# Nanobody design against an Actinomycetes helix-turn-helix transcriptional regulator

Target sequence: MTANIEMGAVWMILVDRKRLLRLMAIQGVSQRQLAKAAGWRSHAYLGRLMRGQANTLEPEPAVRIAAALQVGTDDLFMARTTASACRSASRQGSAA

Starting nanobody, numbered sequentially rather than by an antibody scheme: EVQLVESGGGLVQAGGSLRLSCVASGIKIFLSETAWYRQPPGNERDWVATILLVLIVYADSVKGRFTVSRDNAKNTLYLQMNSLEPEDTATYYCWDSKHKIWGQGTLVTVSS

Backbone model:
Amino acid sequence: MTANIEMGAVWMILVDRKRLLRLMAIQGVSQRQLAKAAGWRSHAYLGRLMRGQANTLEPEPAVRIAAALQVGTDDLFMARTTASACRSASRQGSAA
Amino acid sequence: EVQLVESGGGLVQAGGSLRLSCVASGIKIFLSETAWYRQPPGNERDWVATILLVLIVYADSVKGRFTVSRDNAKNTLYLQMNSLEPEDTATYYCWDSKHKIWGQGTLVTVSS
Repeated sequence: MTANIEMGAVWMILVDRKRLLRLMAIQGVSQRQLAKAAGWRSHAYLGRLMRGQANTLEPEPAVRIAAALQVGTDDLFMARTTASACRSASRQGSAA
Repeated sequence: EVQLVESGGGLVQAGGSLRLSCVASGIKIFLSETAWYRQPPGNERDWVATILLVLIVYADSVKGRFTVSRDNAKNTLYLQMNSLEPEDTATYYCWDSKHKIWGQGTLVTVSS
């Protein structure tokens, strides 16, 4: 199924981990609270993000995290895409 | 110079609907991440929804009942609120990420 190629081609990179931690501390938002806001059942992945052991996530969780901390998504995250790789590899993706 | 002005708040019965507007000046809403937040009386400000280009994300508590839209020609962000409940009572704010600007807010009161 190729219906999700564009979703799979876009992800977010946490580019300012220290700011994330600072915002959580200033606003009193716990790891569990923020993971729940992100739409995650477990707070383990947020823990990895906070410790710098991971830095990627889907766009919707990134928007939710930024919203919970009352900042813009671009204050913490950068969008990344493989659209050029998808374009160069795919006649189906540009078929119309 | 940069301003956001909310309107459309008021008193409504539970189960009713309201449409809020946020008119922007000094910025172009379609070029920015914008959002709706709300602050219930005596409580912290809660996120409602965000529009970032084509992506619209809703808080779980409002998904299916609230709809965000925008009119780029009028530089206006809308929040259509349906099936309102007393817990939706709050002052509603629009917010612009780029300039870190809040509107003055519009009060929505939902009576039972």

All structures and binding outcomes below are computed predictions, not measurements.

## 1. Positions 55, 58 and 100

In silico, changing Leu55 to Lys, Tyr58 to Glu and Lys100 to Leu sharply lowered affinity. In CDR2, Leu55 had rested against target Pro59, and the backbone of Tyr58 had hydrogen-bonded to target Arg64. In CDR3, Lys100 had formed a salt bridge with target Asp75, which leucine cannot do. The candidate could not be placed reliably on the target, and the starting sequence remained the working design.

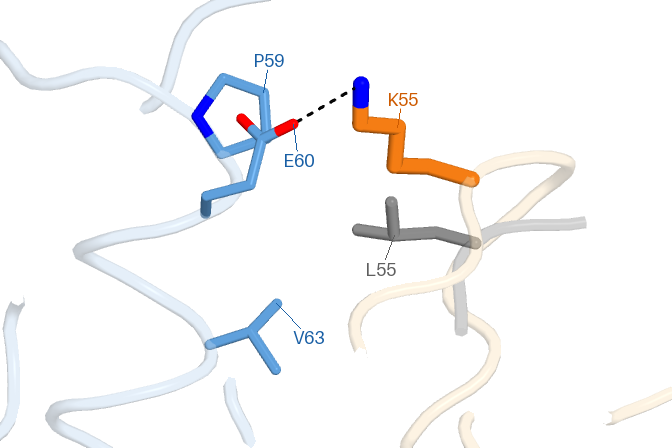
Leu55 to Lys near target Pro59, Glu60 and Val63, with the old side chain gray, the new one orange and target residues blue. In every panel, a dashed line is a polar contact in that particular model; some don't hold up in repeat predictions, and the text doesn't count them.

## 2. Positions 33, 52 and 100

When introduced together, Glu33 to Asn, Leu52 to Lys and Lys100 to Pro impaired predicted binding. Glu33, in CDR1, had lain against target Gly72 and Thr73, hydrogen-bonding to both the backbone and side chain of Thr73. Leu52 had only grazed target Val63 and Thr73. No dependable binding geometry emerged, perhaps because asparagine is shorter than glutamate and proline cannot pair with target Asp75. The candidate was dropped.

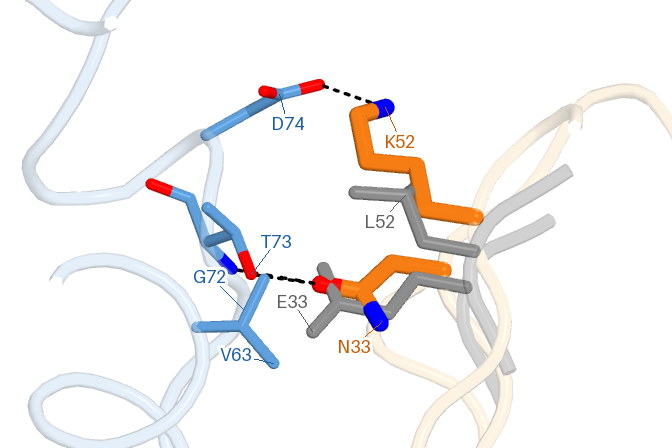
Glu33 to Asn and Leu52 to Lys, with target Val63, Gly72, Thr73 and Asp74.

## 3. Positions 33 and 57

The computed effect of Glu33 to Ile and Val57 to Thr was much weaker binding. Isoleucine's side chain cannot hydrogen-bond to target Thr73. Threonine resembles valine in shape but put a hydroxyl where Val57 had nestled against Glu60, Val63 and Arg64 on a target helix. Either substitution could explain the uncertain placement of the complex, and neither was kept.

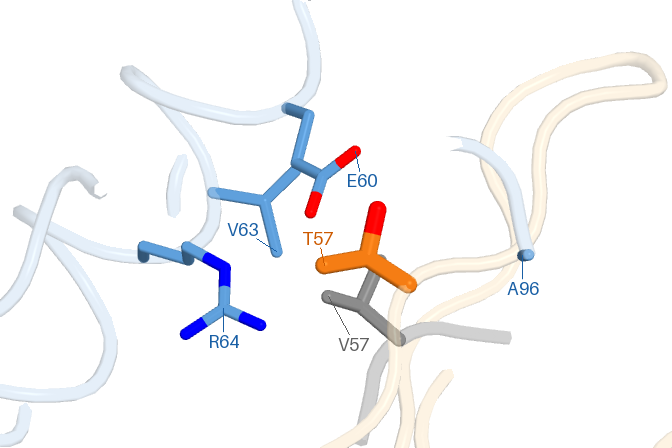
Val57 to Thr beside target Glu60, Val63 and Arg64.

## 4. Positions 33 and 50

With Glu33 changed to Asp and Thr50 to Ser, modelled binding was worse. Both substitutions preserved the functional group while removing a carbon. Aspartate may have fallen short of target Thr73, and serine lacked a methyl group to lay against target Val63, which Thr50 had contacted. The modelled complex was unreliable, and the working design stood.

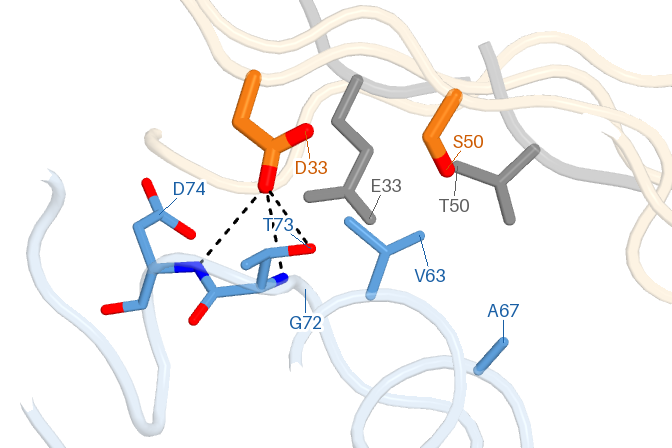
Glu33 to Asp and Thr50 to Ser, with target Val63, Ala67 and Gly72 to Asp74.

## 5. Positions 56, 97 and 99

In silico, changing Ile56 to Pro, Ser97 to Ala and His99 to Asn left affinity about the same. Positions 56 and 99 had no lasting target contact before or after. Ser97, in CDR3, had brushed target Gly72, Thr73 and Asp74, whereas alanine brushed only Gly72. Leu52 settled more closely against target Val63 and Thr73 without evident benefit. The candidate was not adopted.

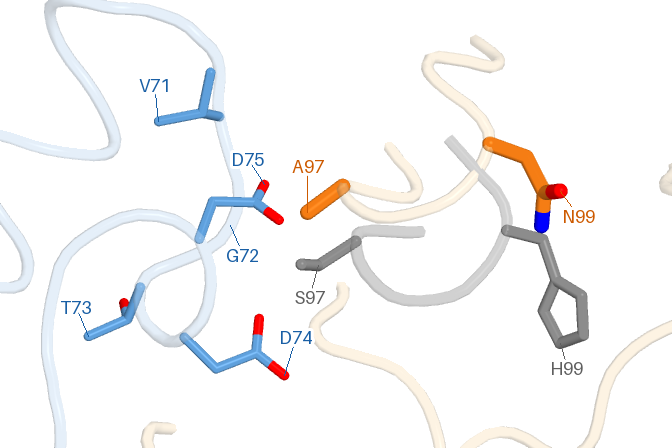
Ser97 to Ala and His99 to Asn, with target Val71 to Asp75.

## 6. Positions 33 and 50 again

When introduced into the binder, Glu33 to Thr and Thr50 to Tyr impaired predicted binding, and the complex was poorly defined. Threonine at 33 probably lacked the reach to bond with target Thr73, while tyrosine may have crowded target Val63. Position 50 had now fared badly with both a smaller and a larger residue, though each time alongside a Glu33 substitution. The working design was unchanged.

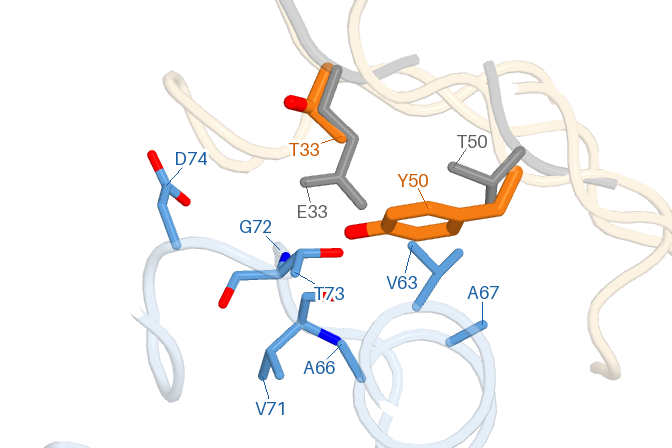
Thr50 to Tyr and Glu33 to Thr, laid onto the earlier design's pose, with target Val63, Ala67, Thr73 and Asp74.

## 7. Positions 52 and 97

The predicted effect of Leu52 to His and Ser97 to Ala was much stronger binding. Position 52, in CDR2, traded light contact with target Val63 and Thr73 for light contact with target Asp74, while Ala97 again just reached target Gly72. Histidine can donate a hydrogen bond to a carboxylate, and Ala97 had appeared in a neutral candidate, so His52 was the likelier cause. Such faint contacts did not explain the size of the gain, however. This candidate became the working design.

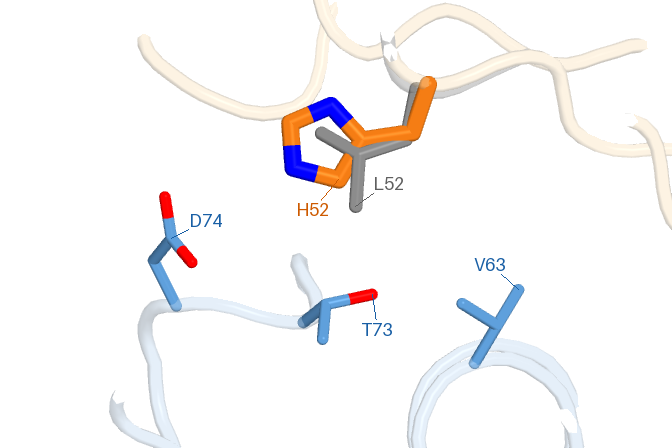
Leu52 to His beside target Val63, Thr73 and Asp74.

## 8. Positions 33 and 52

With Glu33 changed to Arg and His52 to Pro, modelled binding was far worse. Glu33 sat near the like charge of target Asp74, so arginine might have seemed a natural fit, yet no credible complex formed. The hydrogen bonds to target Thr73 may have mattered more than that repulsion, or proline may have distorted CDR2. Both substitutions were discarded.

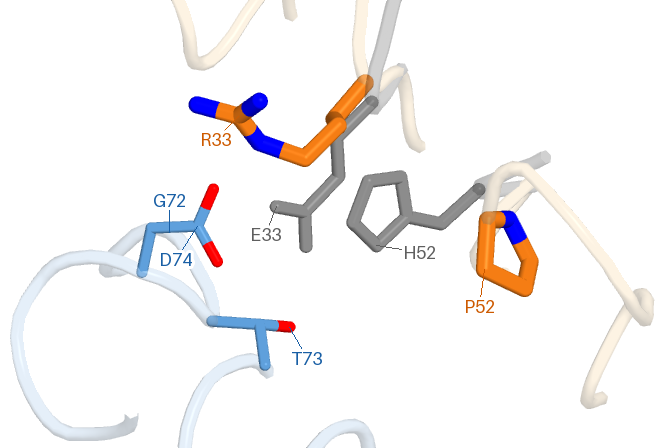
Glu33 to Arg and His52 to Pro, laid onto the earlier design's pose, with target Gly72, Thr73 and Asp74.

## 9. Positions 53 and 99

In silico, changing Leu53 to Gly and His99 to Asn raised affinity. Neither position engaged the target consistently before or after, so the contacts offered no explanation. Glycine may have eased the CDR2 backbone next to His52, but its effect was not isolated. Both substitutions entered the working design.

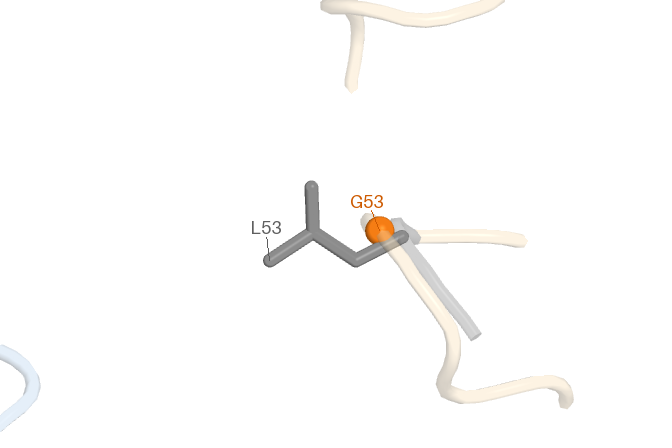
Leu53 to Gly, with no target residue close enough to draw.

## 10. Positions 55 and 97

When introduced together, Leu55 to Met and Ala97 to Leu severely impaired predicted binding, leaving the binder's placement in doubt. Flexible methionine may have fitted target Pro59 less well than branched leucine. Alternatively, leucine may have been too bulky at 97, where alanine already skimmed target Gly72 and Asp75. Neither was retained.

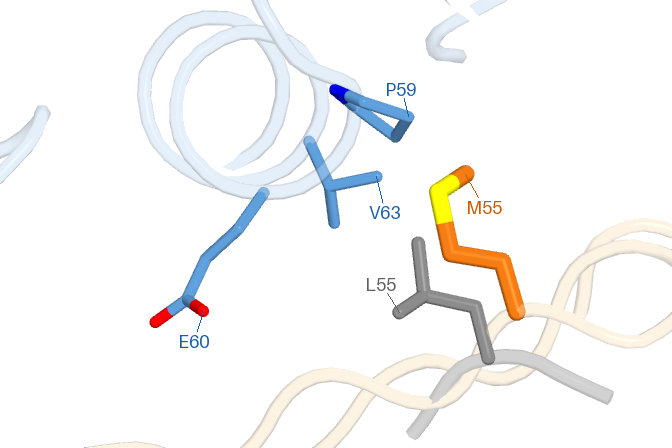
Leu55 to Met near target Pro59, Glu60 and Val63.

## 11. Positions 32, 34 and 54

The computed effect of Ser32 to Lys, Thr34 to Phe and Val54 to Ser was stronger binding. None of these CDR1 and CDR2 positions made sustained target contact in either design. His52, however, now pressed against target Asp74, suggesting that the substitutions acted indirectly by adjusting the loops. All three were carried into the working design.

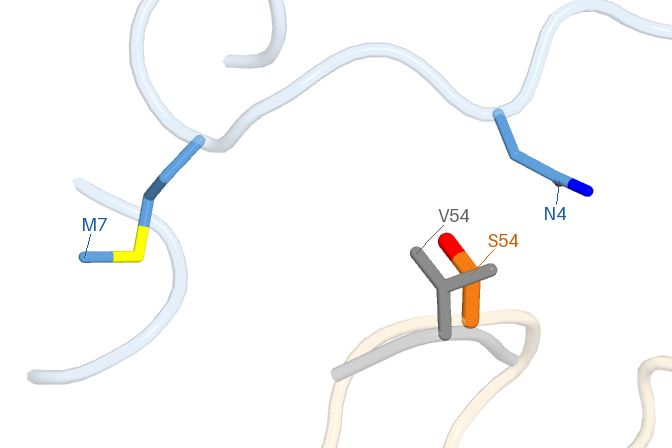
Val54 to Ser, with target Asn4 and Met7.

## 12. Positions 28, 30 and 31

With Lys28 changed to Asp, Phe30 to Glu and Leu31 to Gly, modelled binding was essentially unaffected. This stretch of CDR1 stayed clear of the interface, which probably explained its tolerance of a charge reversal and the loss of two hydrophobic side chains. The working design was kept.

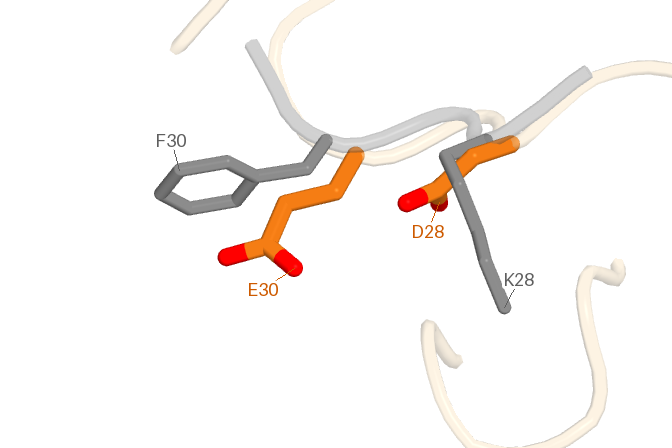
Lys28 to Asp and Phe30 to Glu, with no target residue near enough to show.

## 13. Positions 33 and 100

In silico, changing Glu33 to Thr and Lys100 to Met greatly lowered affinity. Threonine shortened the side chain that had bonded to target Thr73, and methionine lacked the charge that had paired with target Asp75. Weakening both polar attachments plausibly explained why no convincing complex was found. The candidate was set aside.

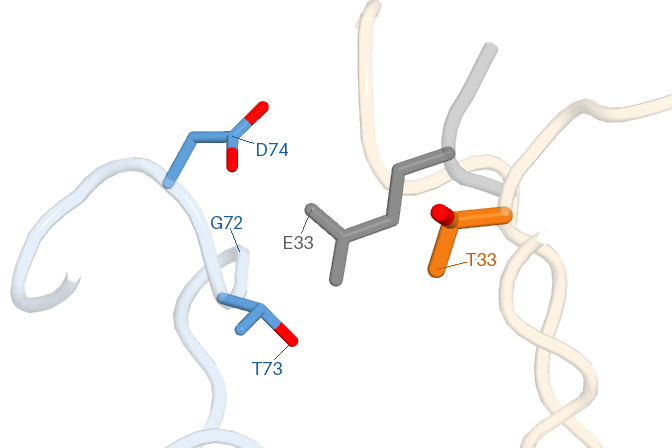
Glu33 to Thr beside target Gly72, Thr73 and Asp74.

## 14. Positions 52 and 54

When introduced into the binder, His52 to Leu and Ser54 to Gly impaired predicted binding. In the working design, His52 lay against target Thr73 and Asp74 and hydrogen-bonded to Asp74. Leucine kept only the Thr73 contact, while position 54 remained out of steady contact. This strengthened the inference that histidine suited the acidic site, although glycine could also have contributed to the loss. His52 and Ser54 stayed.

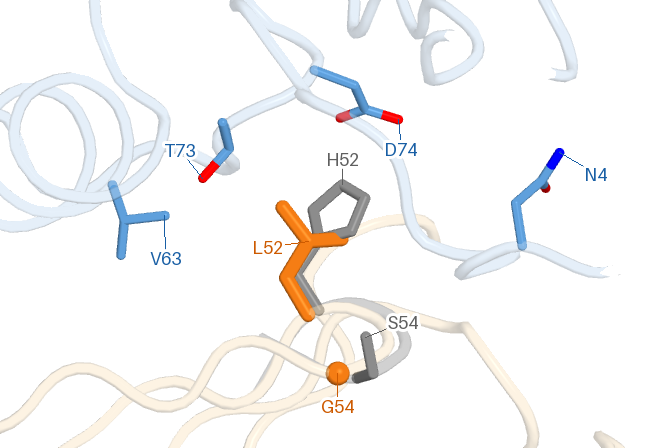
His52 to Leu and Ser54 to Gly, with target Asn4, Val63, Thr73 and Asp74.

## 15. Positions 33, 52 and 54

The predicted effect of Glu33 to Asn, His52 to Asn and Ser54 to Gln was much weaker binding. Asparagine can form hydrogen bonds, but may not have reproduced the reach of Glu33 toward target Thr73 or the fit of the His52 ring against target Asp74. Ser54 had no regular contact to lose. The binding geometry became uncertain, and the candidate was dropped.

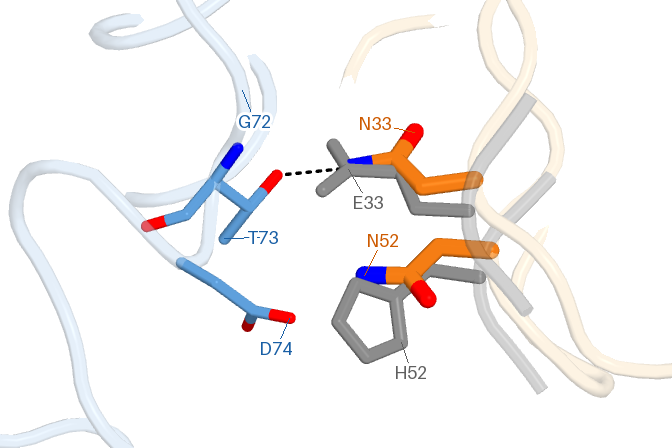
Glu33 to Asn and His52 to Asn, with target Gly72, Thr73 and Asp74.

## 16. Positions 28 and 30

With Lys28 changed to Asp and Phe30 to Glu, modelled binding was about the same. As in candidate 12, both positions remained away from the target, so the added negative charge apparently met nothing to attract or repel. Neither substitution was adopted.

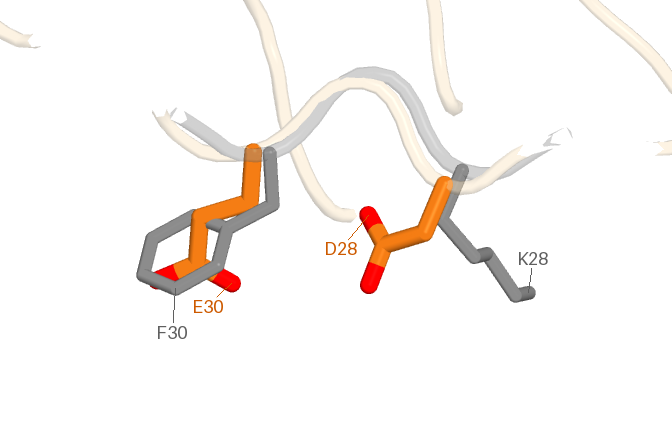
Lys28 to Asp and Phe30 to Glu, with no target residue within drawing range.

## 17. Positions 28 and 56

In silico, changing Lys28 to Asp and Ile56 to Pro did not appreciably alter affinity. Neither position held a target contact before or after. His52 lost its close packing against target Asp74, suggesting that this packing alone was not decisive. The working design stood.

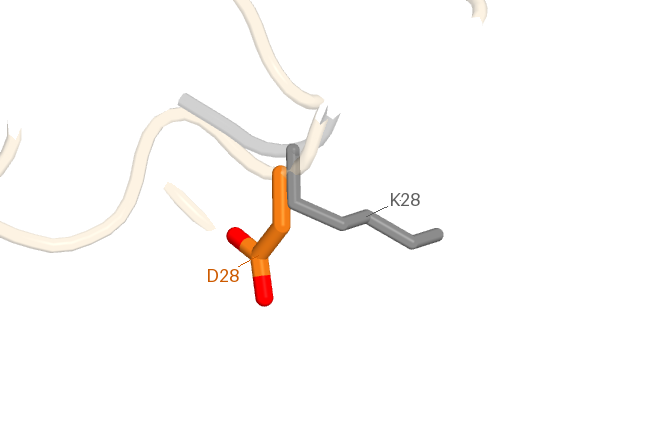
Lys28 to Asp, with no target residue close enough to draw.

## 18. Positions 54 and 100

When introduced together, Ser54 to Gln and Lys100 to Tyr had little effect on predicted binding. Position 54 stayed outside the interface. Tyrosine gave up the salt bridge to target Asp75, but lay against target Val71 and Asp75 and hydrogen-bonded to Asp75 and the backbone of target Gly72. Meanwhile, binder Trp95 lost its packing against Gly72. The gains and losses appeared to balance, and the candidate was not adopted.

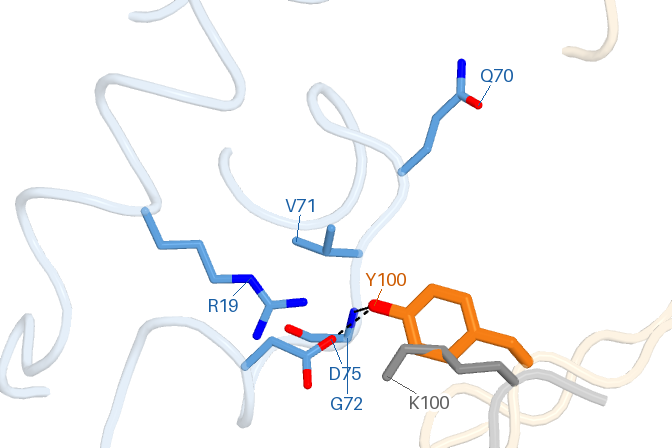
Lys100 to Tyr, with target Gln70, Val71, Gly72 and Asp75.

## The final design and what the target favors

The best design overall was candidate 11, predicted to bind far better than the starting nanobody and with a confidently modelled interface. It carried Ser32 to Lys, Thr34 to Phe, Leu52 to His, Leu53 to Gly, Val54 to Ser, Ser97 to Ala and His99 to Asn.

Final sequence: EVQLVESGGGLVQAGGSLRLSCVASGIKIFLKEFAWYRQPPGNERDWVATIHGSLIVYADSVKGRFTVSRDNAKNTLYLQMNSLEPEDTATYYCWDAKNKIWGQGTLVTVSS

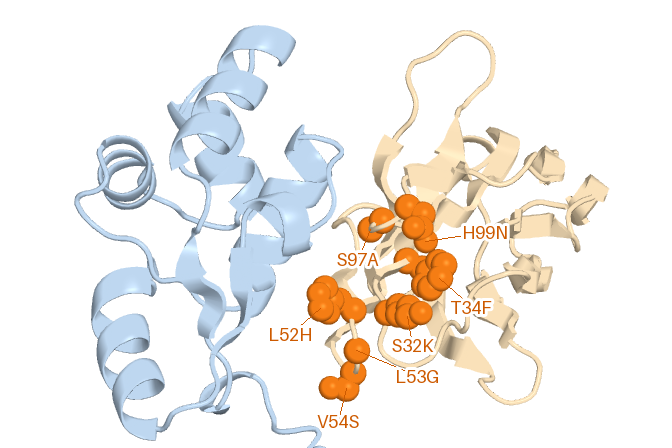
The final complex, with the target pale blue, the binder pale orange and side chains that differ from the start as orange spheres.

Because substitutions always came in groups, the preferences at individual positions are inferences. Along the target helix from Pro59 to Ala67, the predictions favored keeping the existing, largely nonpolar surface: binder Leu55 against Pro59, Thr50 and Val57 against Val63, and framework Trp47 against Arg64 and Ala67. Target Arg64 was also held by a salt bridge from binder Asp60 and a hydrogen bond from the Tyr58 backbone.

From target Val71 to Asp75, the predictions favored binder Trp95 over Val71 and Gly72, together with well-placed polar groups. These were glutamate at 33 for Thr73, histidine at 52 for Asp74, and lysine or tyrosine at 100 for Asp75. A small residue suited position 97, while positions 28, 30, 31 and 56 tolerated considerable change.

Above all, the predictions argued against replacing Glu33, since every candidate that did so fared worse despite removing or shifting a charge near target Asp74. They also disfavored, less conclusively, purely nonpolar residues at 100, bulk at 97, and changes to Thr50, Leu55 or Val57.